# Reading a nanobody's interface with a MaoC-like domain-containing protein

The surface that this nanobody covers on its target, a MaoC-like domain-containing protein, is built mostly from loops and helices, with a small contribution from a strand. It mixes phenylalanines and other nonpolar side chains with histidines, acidic residues and a lysine.

Target sequence: MTTTSTPLTIGQQAPARTYGPLTRTDFVKYQGASGDFHPLHHDELFARDTGFPTVFSVGMLQAGLLVSFVTDWLGLANLRRFKVRFAEKVWPADTLTCAATVADIYEADDGRRIRIEMTCTRQTGEHALVGDAEFLLD

Starting nanobody sequence: EVQLVESGGGLVQAGGSLRLSCAASGSTFNTLMRGWYRQAPGKQRVVVASITSDGIIYYSNSVKGRFTISRDNAKNTVYLQMNSLKPEDTAVYYCWLLDYVDRDYWGQGTQVTVSS

Backbone model:
């Protein structure tokens, strides 16, 4: 993907992509597909008994959305590092916007690399994920 | 990845007190919550108390008013102060950590025995 498009420059942004609104059913579908059956994501009584107001998204659901977003942009085969911090929780009815910006382009031992900064942001403006990734350019 | 080590268990007479400690080591930056579970002989492991990364605290009804969970983030340690202990509190107590990717981590367990 990156080898056939306009050369990347520092500050360049991927076209933002919006997902959702996410539903409780989306959380359950991800749990079934991933094998992560933790009750915080589907059991209202358990979530409230544990101290949360309701069920919330599986963290790896939105991490998967973000990694798919950046690899669609820069190529899955080129991914060398993907790191996120889980910030705000994702709740039923949330819409998530993924965004990424080229932060650095540099020479590494395995060729030229690009470092991007990326976010997954709730419709409220709060970040659900904040992170960075590194891709091999050539 | 994460290791949890409990301490502070032991034998105590009814009405007495114990303080449990749980030190965490390893990659704890994505912690969603910490807490304490207990397992009496022949019973399932059940929640006793928990504290979220945001500081929201939960107590099971059987311990509310008698037990207090607290944390020291600088020491990466969670405490359970157990007062007014009853024979029914006799169990192995496990500290617990849940991260944002739904991995549960458990300590080895510490025995608490409350005699009449």
């Amino acid at each position: 993907m990156t080898t056939t498009s306009t050369p990347l420059t520092i500050g360049q942004q991927a076209p933002a992509r919006t997902y959702g609104p996410l539903t409780r059913t989306d959380f359950v579908k991800y749990q079934g597909a991933s094998g992560d059956f933790h009750p915080l994501h589907h059991d209202e009584l358990f979530a409230r008994d544990t101290g949360f107001p309701t069920v919330f998204s599986v963290g790896m659901l939105q991490a998967g959305l973000l990694v798919s977003f950046v690899t669609d942009w820069l190529g899955l085969a080129n991914l060398r590092r993907f790191k996120v911090r889980f910030a705000e929780k994702v709740w039923p009815a949330d819409t998530l916007t993924c965004a990424a910006t080229v932060a650095d382009i540099y020479e590494a031992d395995d060729g030229r690399r690009i470092r991007i900064e990326m976010t997954c942001t709730r419709q409220t403006g709060e970040h659900a994920l904040v992170g960075d990734a590194e891709f091999l350019l050539d | 990845e994460v290791q949890l080590v409990e301490s502070g268990g032991g034998l105590v007479q009814a009405g007495g007190s114990l303080r449990l400690s749980c030190a965490a080591s390893g990659s704890t930056f994505n912690t969603l919550m910490r807490g304490w579970y207990r397992q009496a002989p022949g019973k399932q492991r059940v929640v006793v108390a928990s504290i979220t990364s945001d500081g929201i605290i939960y107590y099971s009804n059987s311990v509310k008013g008698r037990f207090t969970i607290s944390r020291d983030n600088a020491k990466n340690t969670v405490y359970l102060q157990m007062n007014s202990l009853k024979p029914e509190d006799t169990a192995v107590y496990y500290c617990w950590l849940l991260d944002y990717v739904d991995r549960d981590y458990w300590g080895q367990g510490t025995q608490v025995t409350v005699s009449s």

The structures described here are computed rather than measured, as is every verdict on whether binding rises, falls or holds. Each variant is compared with its parent, the best design up to that point. Residues are numbered sequentially along each chain, without an antibody numbering scheme, and CDR1, CDR2 and CDR3 are the binder's three recognition loops.

## T52Q

In this model, T52Q in CDR2 appears to leave the nanobody better at binding the target. Threonine rests against target F52; glutamine keeps that contact and adds a hydrogen bond to target K89, plausibly because its amide reaches farther.

Other shifts may contribute: binder Y58 replaces binder I56 against target G51, and binder D104 gains a hydrogen bond to target H38. T52Q is carried forward.

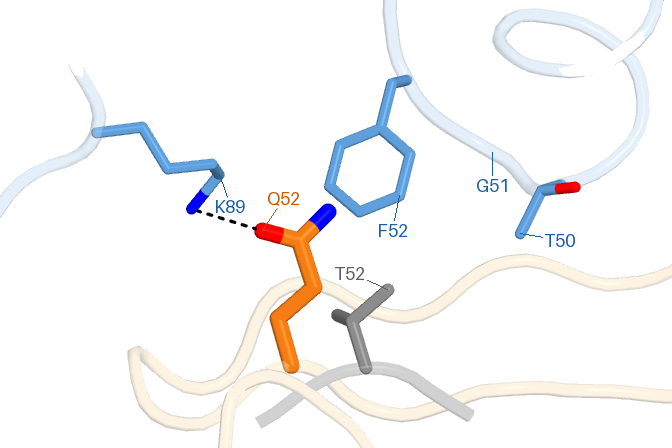
T52Q beside target F52 and K89, with the old side chain in gray, the new one in orange and target residues in blue. Only one of the repeated predictions is pictured each time, with dashes for its possible hydrogen bonds; some don't hold up in repeat predictions, and the text doesn't count them.

## Y58Q

The Y58Q variant, altered in CDR2, is predicted to perform worse than the parent. Tyrosine lies along target D49, T50 and G51, where a helix gives way to a loop, and forms a hydrogen bond to the D49 backbone. Glutamine retains only the G51 contact, and the bond from binder D104 to target H38 also disappears. A flexible amide seems a poor replacement for a broad ring here.

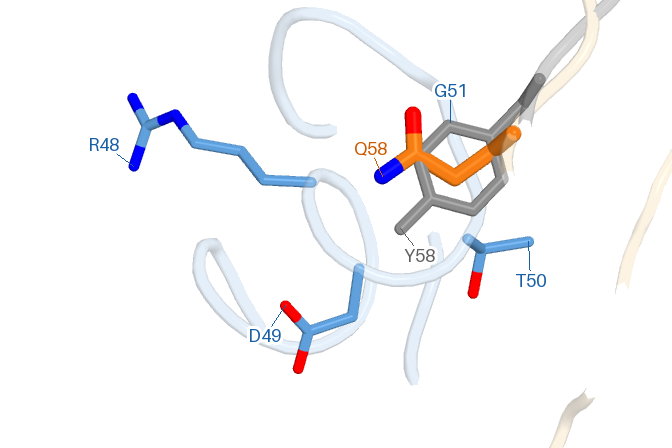
Y58Q with target R48, D49, T50 and G51.

## Y58F

After Y58F, predicted binding remains comparable. Phenylalanine lacks tyrosine's hydroxyl and so gives up the bond to the backbone of target D49, but it still covers target D49, T50 and G51. Read alongside Y58Q, this suggests that the ring matters more than the hydrogen bond. The parent keeps Y58.

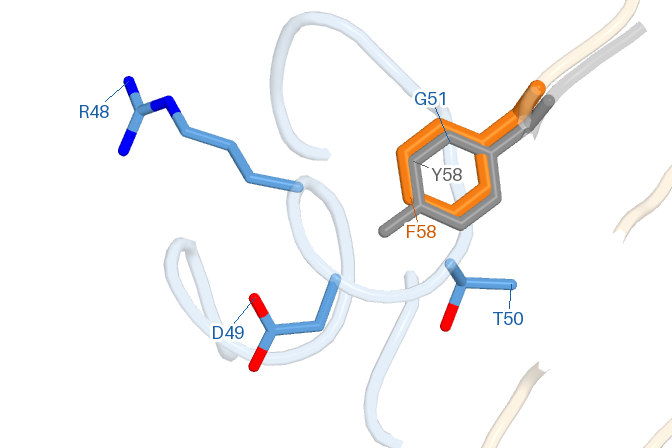
Y58F with target R48, D49, T50 and G51.

## L32K

As a result of L32K in CDR1, much of the predicted affinity is lost. Leucine sits against target F56 and K89, whereas the lysine variant cannot be placed on the target with confidence. A positive charge in a partly nonpolar spot, next to another lysine, is a likely cause.

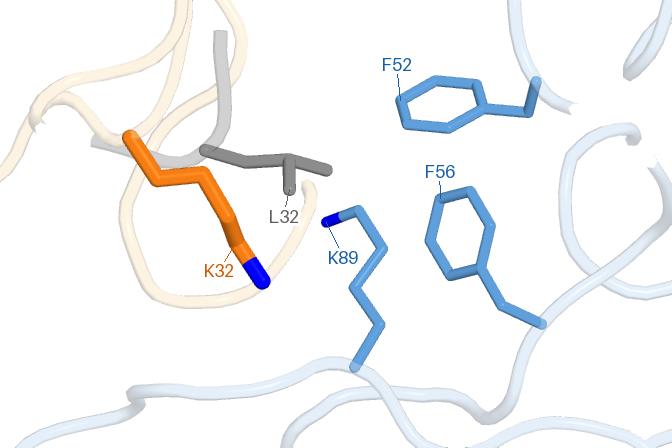
L32K near target F52, F56 and K89.

## Q52W

For Q52W, the prediction is a severe impairment. Glutamine touches target F52 and bonds to target K89; with tryptophan, no reliable binding arrangement emerges. An aromatic partner for F52 might sound attractive, but the indole cannot accept lysine's hydrogen bond and may be too bulky for a site that accommodates threonine or glutamine.

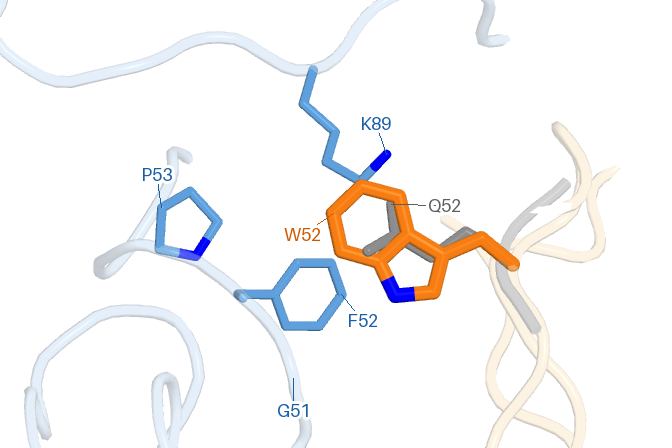
Q52W with target G51, F52, P53 and K89.

## L32V

With L32V, computed binding comes out weaker than for the parent. Where leucine nestles against target F56 and K89, valine only grazes target F52 and K89. Binder V101, over in CDR3, also loses its hold on target M60 and F86. Valine is nonpolar but a carbon shorter, so this position seems to need reach as well as suitable chemistry.

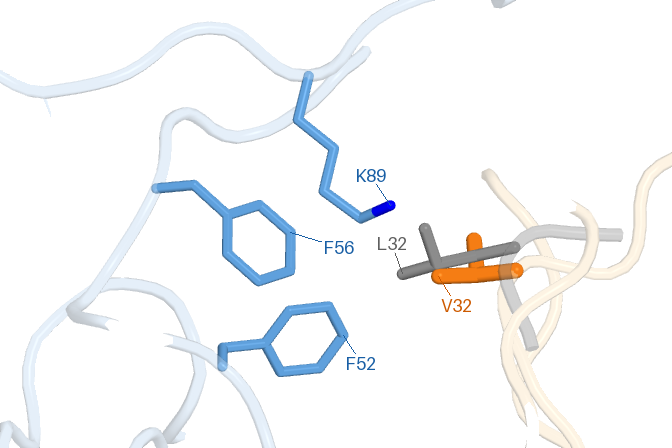
L32V near target F52, F56 and K89.

## L98P

In the model, L98P in CDR3 appears to leave the nanobody far worse at binding. Leucine leans on target H38, and the proline variant yields no trustworthy complex to inspect. Proline restricts the backbone and removes its amide hydrogen, so it may distort the base of the loop as well as sacrifice leucine's contact.

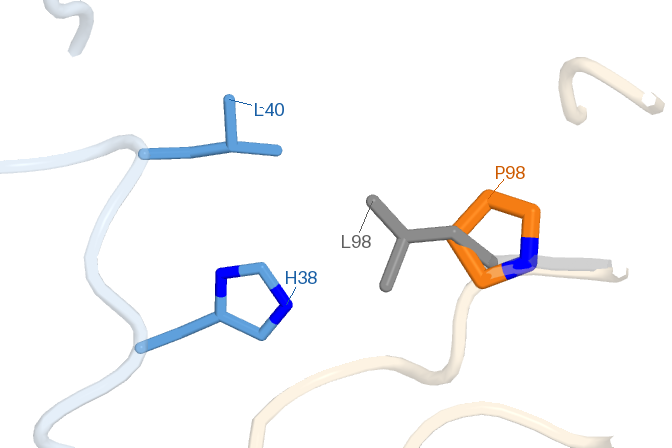
L98P laid onto the parent's pose, with target H38 and L40.

## Y100R

The Y100R variant, also in CDR3, is predicted to perform far worse than the parent. Tyrosine lies against target F86 and forms a hydrogen bond to the backbone of target A87. With arginine, the binder's placement becomes uncertain. Giving up a ring beside F86 while bringing positive charge toward target K89 could account for this.

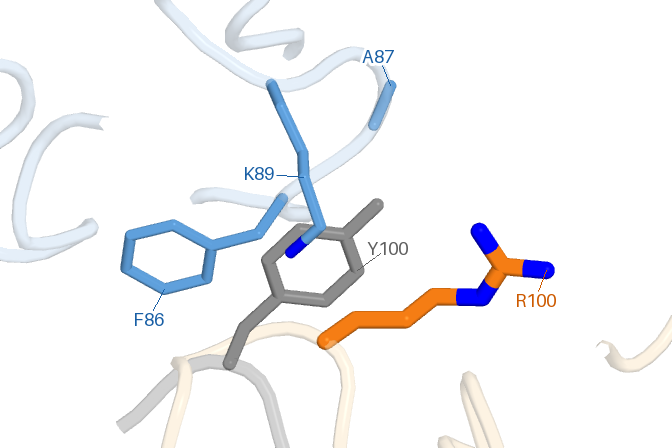
Y100R with target F86, A87 and K89.

## N30P

Modelled binding deteriorates after N30P in CDR1. Asparagine touches target F86, while proline makes no consistent contact. Binder L32 also parts from target K89, and binder V101 from target F86, although binder D104 settles against target H38. Such scattered effects suggest that proline alters the loop's shape or how the binder sits.

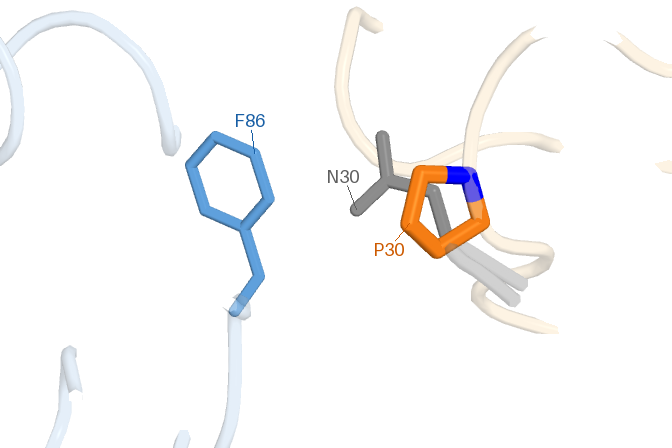
N30P beside target F86.

## V101I

With V101I in CDR3, predicted affinity is neither gained nor lost. Valine and isoleucine both meet the nonpolar side chains of target M60 and F86. The extra carbon apparently fits without adding anything useful, and V101 stays.

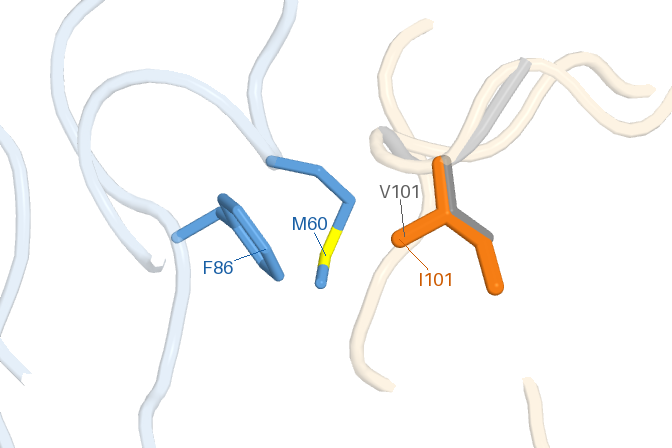
V101I with target M60 and F86.

## D102R

For D102R in CDR3, a large impairment is expected. Aspartate fits against target D36, H38 and H41 and forms a hydrogen bond to H41. Its closeness to the negative D36 makes a charge reversal look sensible, yet the arginine variant has no dependable docked structure. A short hydrogen-bond acceptor among the histidines probably matters more than relief from that repulsion.

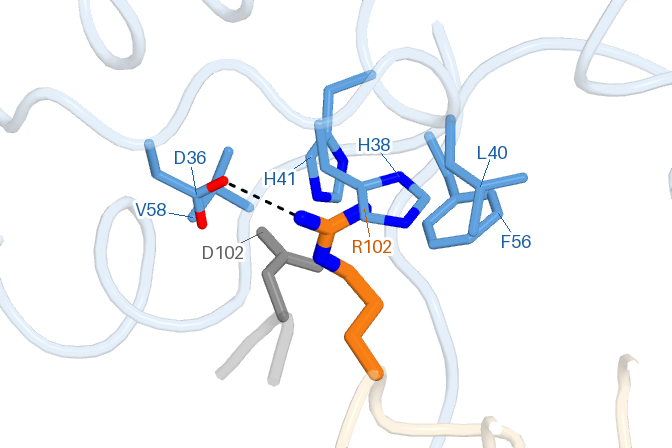
D102R among target residues including D36, H38 and H41.

## D54P

With D54P in CDR2, predicted binding comes out weaker than for the parent. Aspartate forms a salt bridge with target K89, despite lying near the negative target E88. Proline has no lasting contact, and a new hydrogen bond from binder N30 to the backbone of target F86 does not make up the difference. The lost charge pair, a constrained loop or both may be responsible.

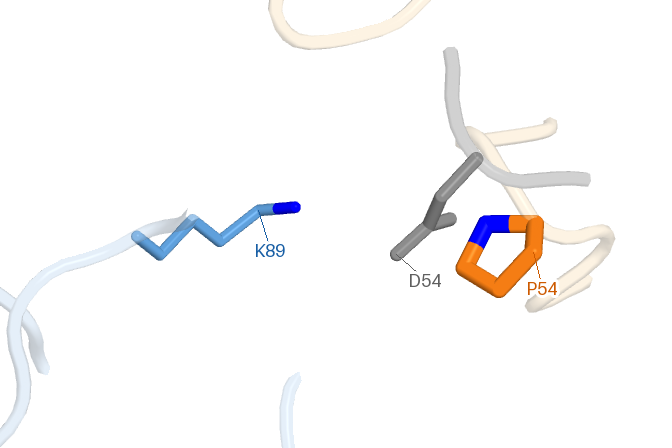
D54P beside target K89.

## L98I

In this model, L98I appears to make the nanobody a better binder. Leucine and isoleucine both rest on target H38, so the contacts do not explain the gain. Isoleucine branches closer to the backbone and might steady the base of CDR3, which proline may have distorted. L98I joins T52Q in the parent.

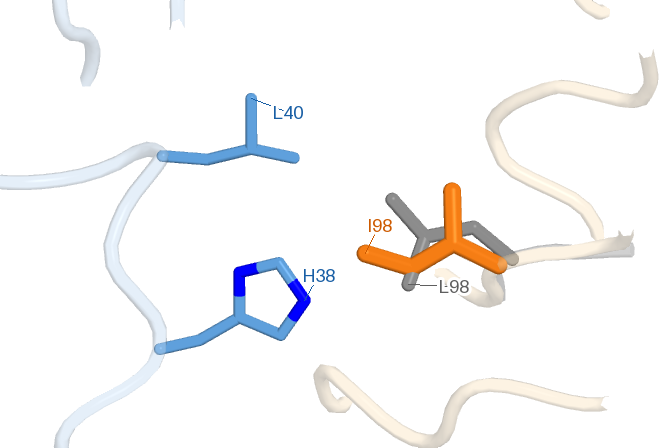
L98I with target H38 and L40.

## L32F

The L32F variant is predicted to fare far worse than its parent, in which leucine contacts target F52, F56 and K89. Phenylalanine leaves the complex without a convincing arrangement, perhaps because its rigid ring crowds these neighbors. Together with the valine and lysine variants, this points to a nonpolar site with a narrow tolerance for size.

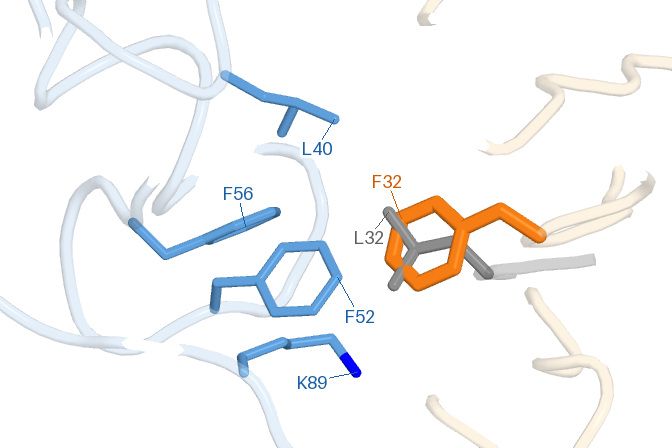
L32F among target L40, F52, F56 and K89.

## S50Q

Computed binding deteriorates sharply after S50Q in CDR2. The binder's serine forms a hydrogen bond to the backbone of target T50, a residue that glutamine merely brushes. Binder Y58 and W96 also lose contact with target T50, and binder D104 loses its bond to target H38. The longer side chain may prop apart surfaces that otherwise sit close.

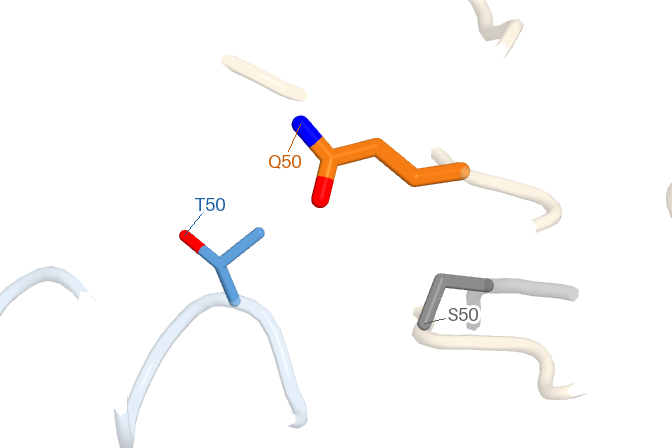
Binder S50Q beside target T50.

## W96G

As a result of W96G, at the start of CDR3, a great deal of predicted affinity is lost. Tryptophan touches target T50, and with glycine the model cannot settle on how the binder sits. Removing so large a side chain probably leaves a cavity and loosens the loop, beyond any effect on that contact.

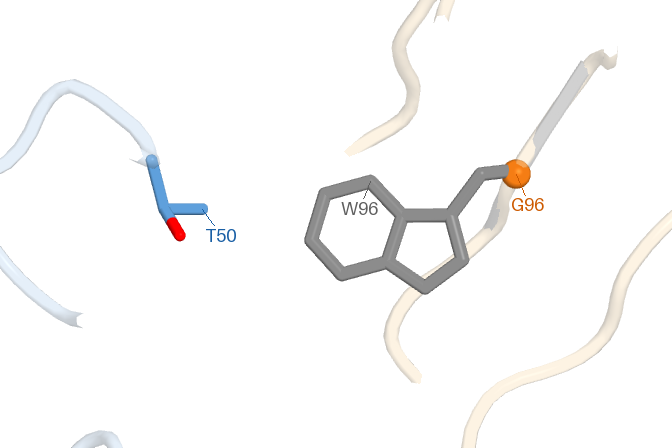
W96G laid onto the parent's pose, with target T50.

## S50T

For S50T, the prediction is a probable wash. Like serine, the binder's new threonine has a hydroxyl on a short side chain, and the bond to the backbone of target T50 persists. Binder M33 and W96 lose their contacts with that residue at no evident cost, hinting that W96 matters mainly as structural support. The parent retains S50.

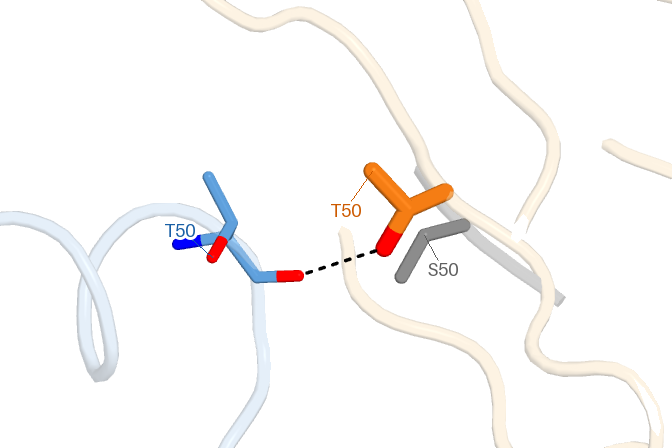
Binder S50T beside target T50.

## Y100W

With Y100W, predicted binding comes out stronger than for the parent. Tyrosine contacts target F86 and bonds to the backbone of target A87. Tryptophan gives up that bond but spreads across target F86, A87 and K89, while binder M33 slips away from target T50. The broader aromatic face seems to outweigh these losses, consistent with the poor showing of arginine here. Y100W is kept.

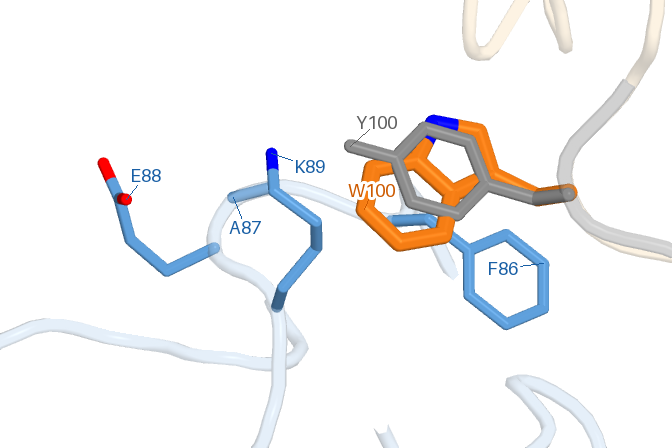
Y100W with target F86, A87, E88 and K89.

## T52Q, L98I and Y100W together

The best design of the series combines these three substitutions. It is predicted to bind far better than the starting nanobody, and its interface is modelled with confidence.

Final sequence: EVQLVESGGGLVQAGGSLRLSCAASGSTFNTLMRGWYRQAPGKQRVVVASIQSDGIIYYSNSVKGRFTISRDNAKNTVYLQMNSLKPEDTAVYYCWLIDWVDRDYWGQGTQVTVSS

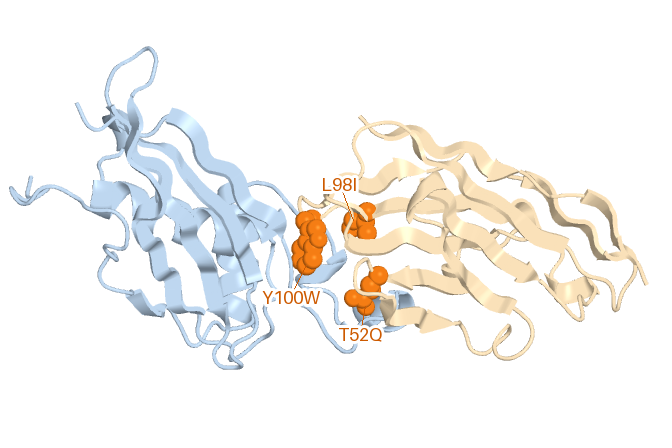
The whole final complex, with the target in pale blue, the binder in pale orange and the T52Q, L98I and Y100W side chains as orange spheres.

## What this target wants from a binder

The predictions favor aromatic faces at two binder positions: tryptophan at 100, across target F86, A87 and K89, and tyrosine or phenylalanine at 58, along target D49 to G51. Branched nonpolar side chains suit three others: leucine at 32 against target F56, isoleucine at 98 against target H38, and valine or isoleucine at 101 against target M60 and F86. Binder W96 is worth keeping, probably to support CDR3.

The favored polar side chains seem matched to the distance they span. These are serine or threonine at binder position 50 for the backbone of target T50, glutamine at 52 for target K89, and aspartate at 102 for target H41. Binder N30 and D54 are each preferred to proline, although the former's contact and the latter's salt bridge are absent from the final model.

In the binder, the predictions argue against positive charge at 32, 100 and 102, proline at 30, 54 and 98, and oversized side chains at 32, 50 and 52. They also disfavor shortening L32 or removing the rings at 58 and 96.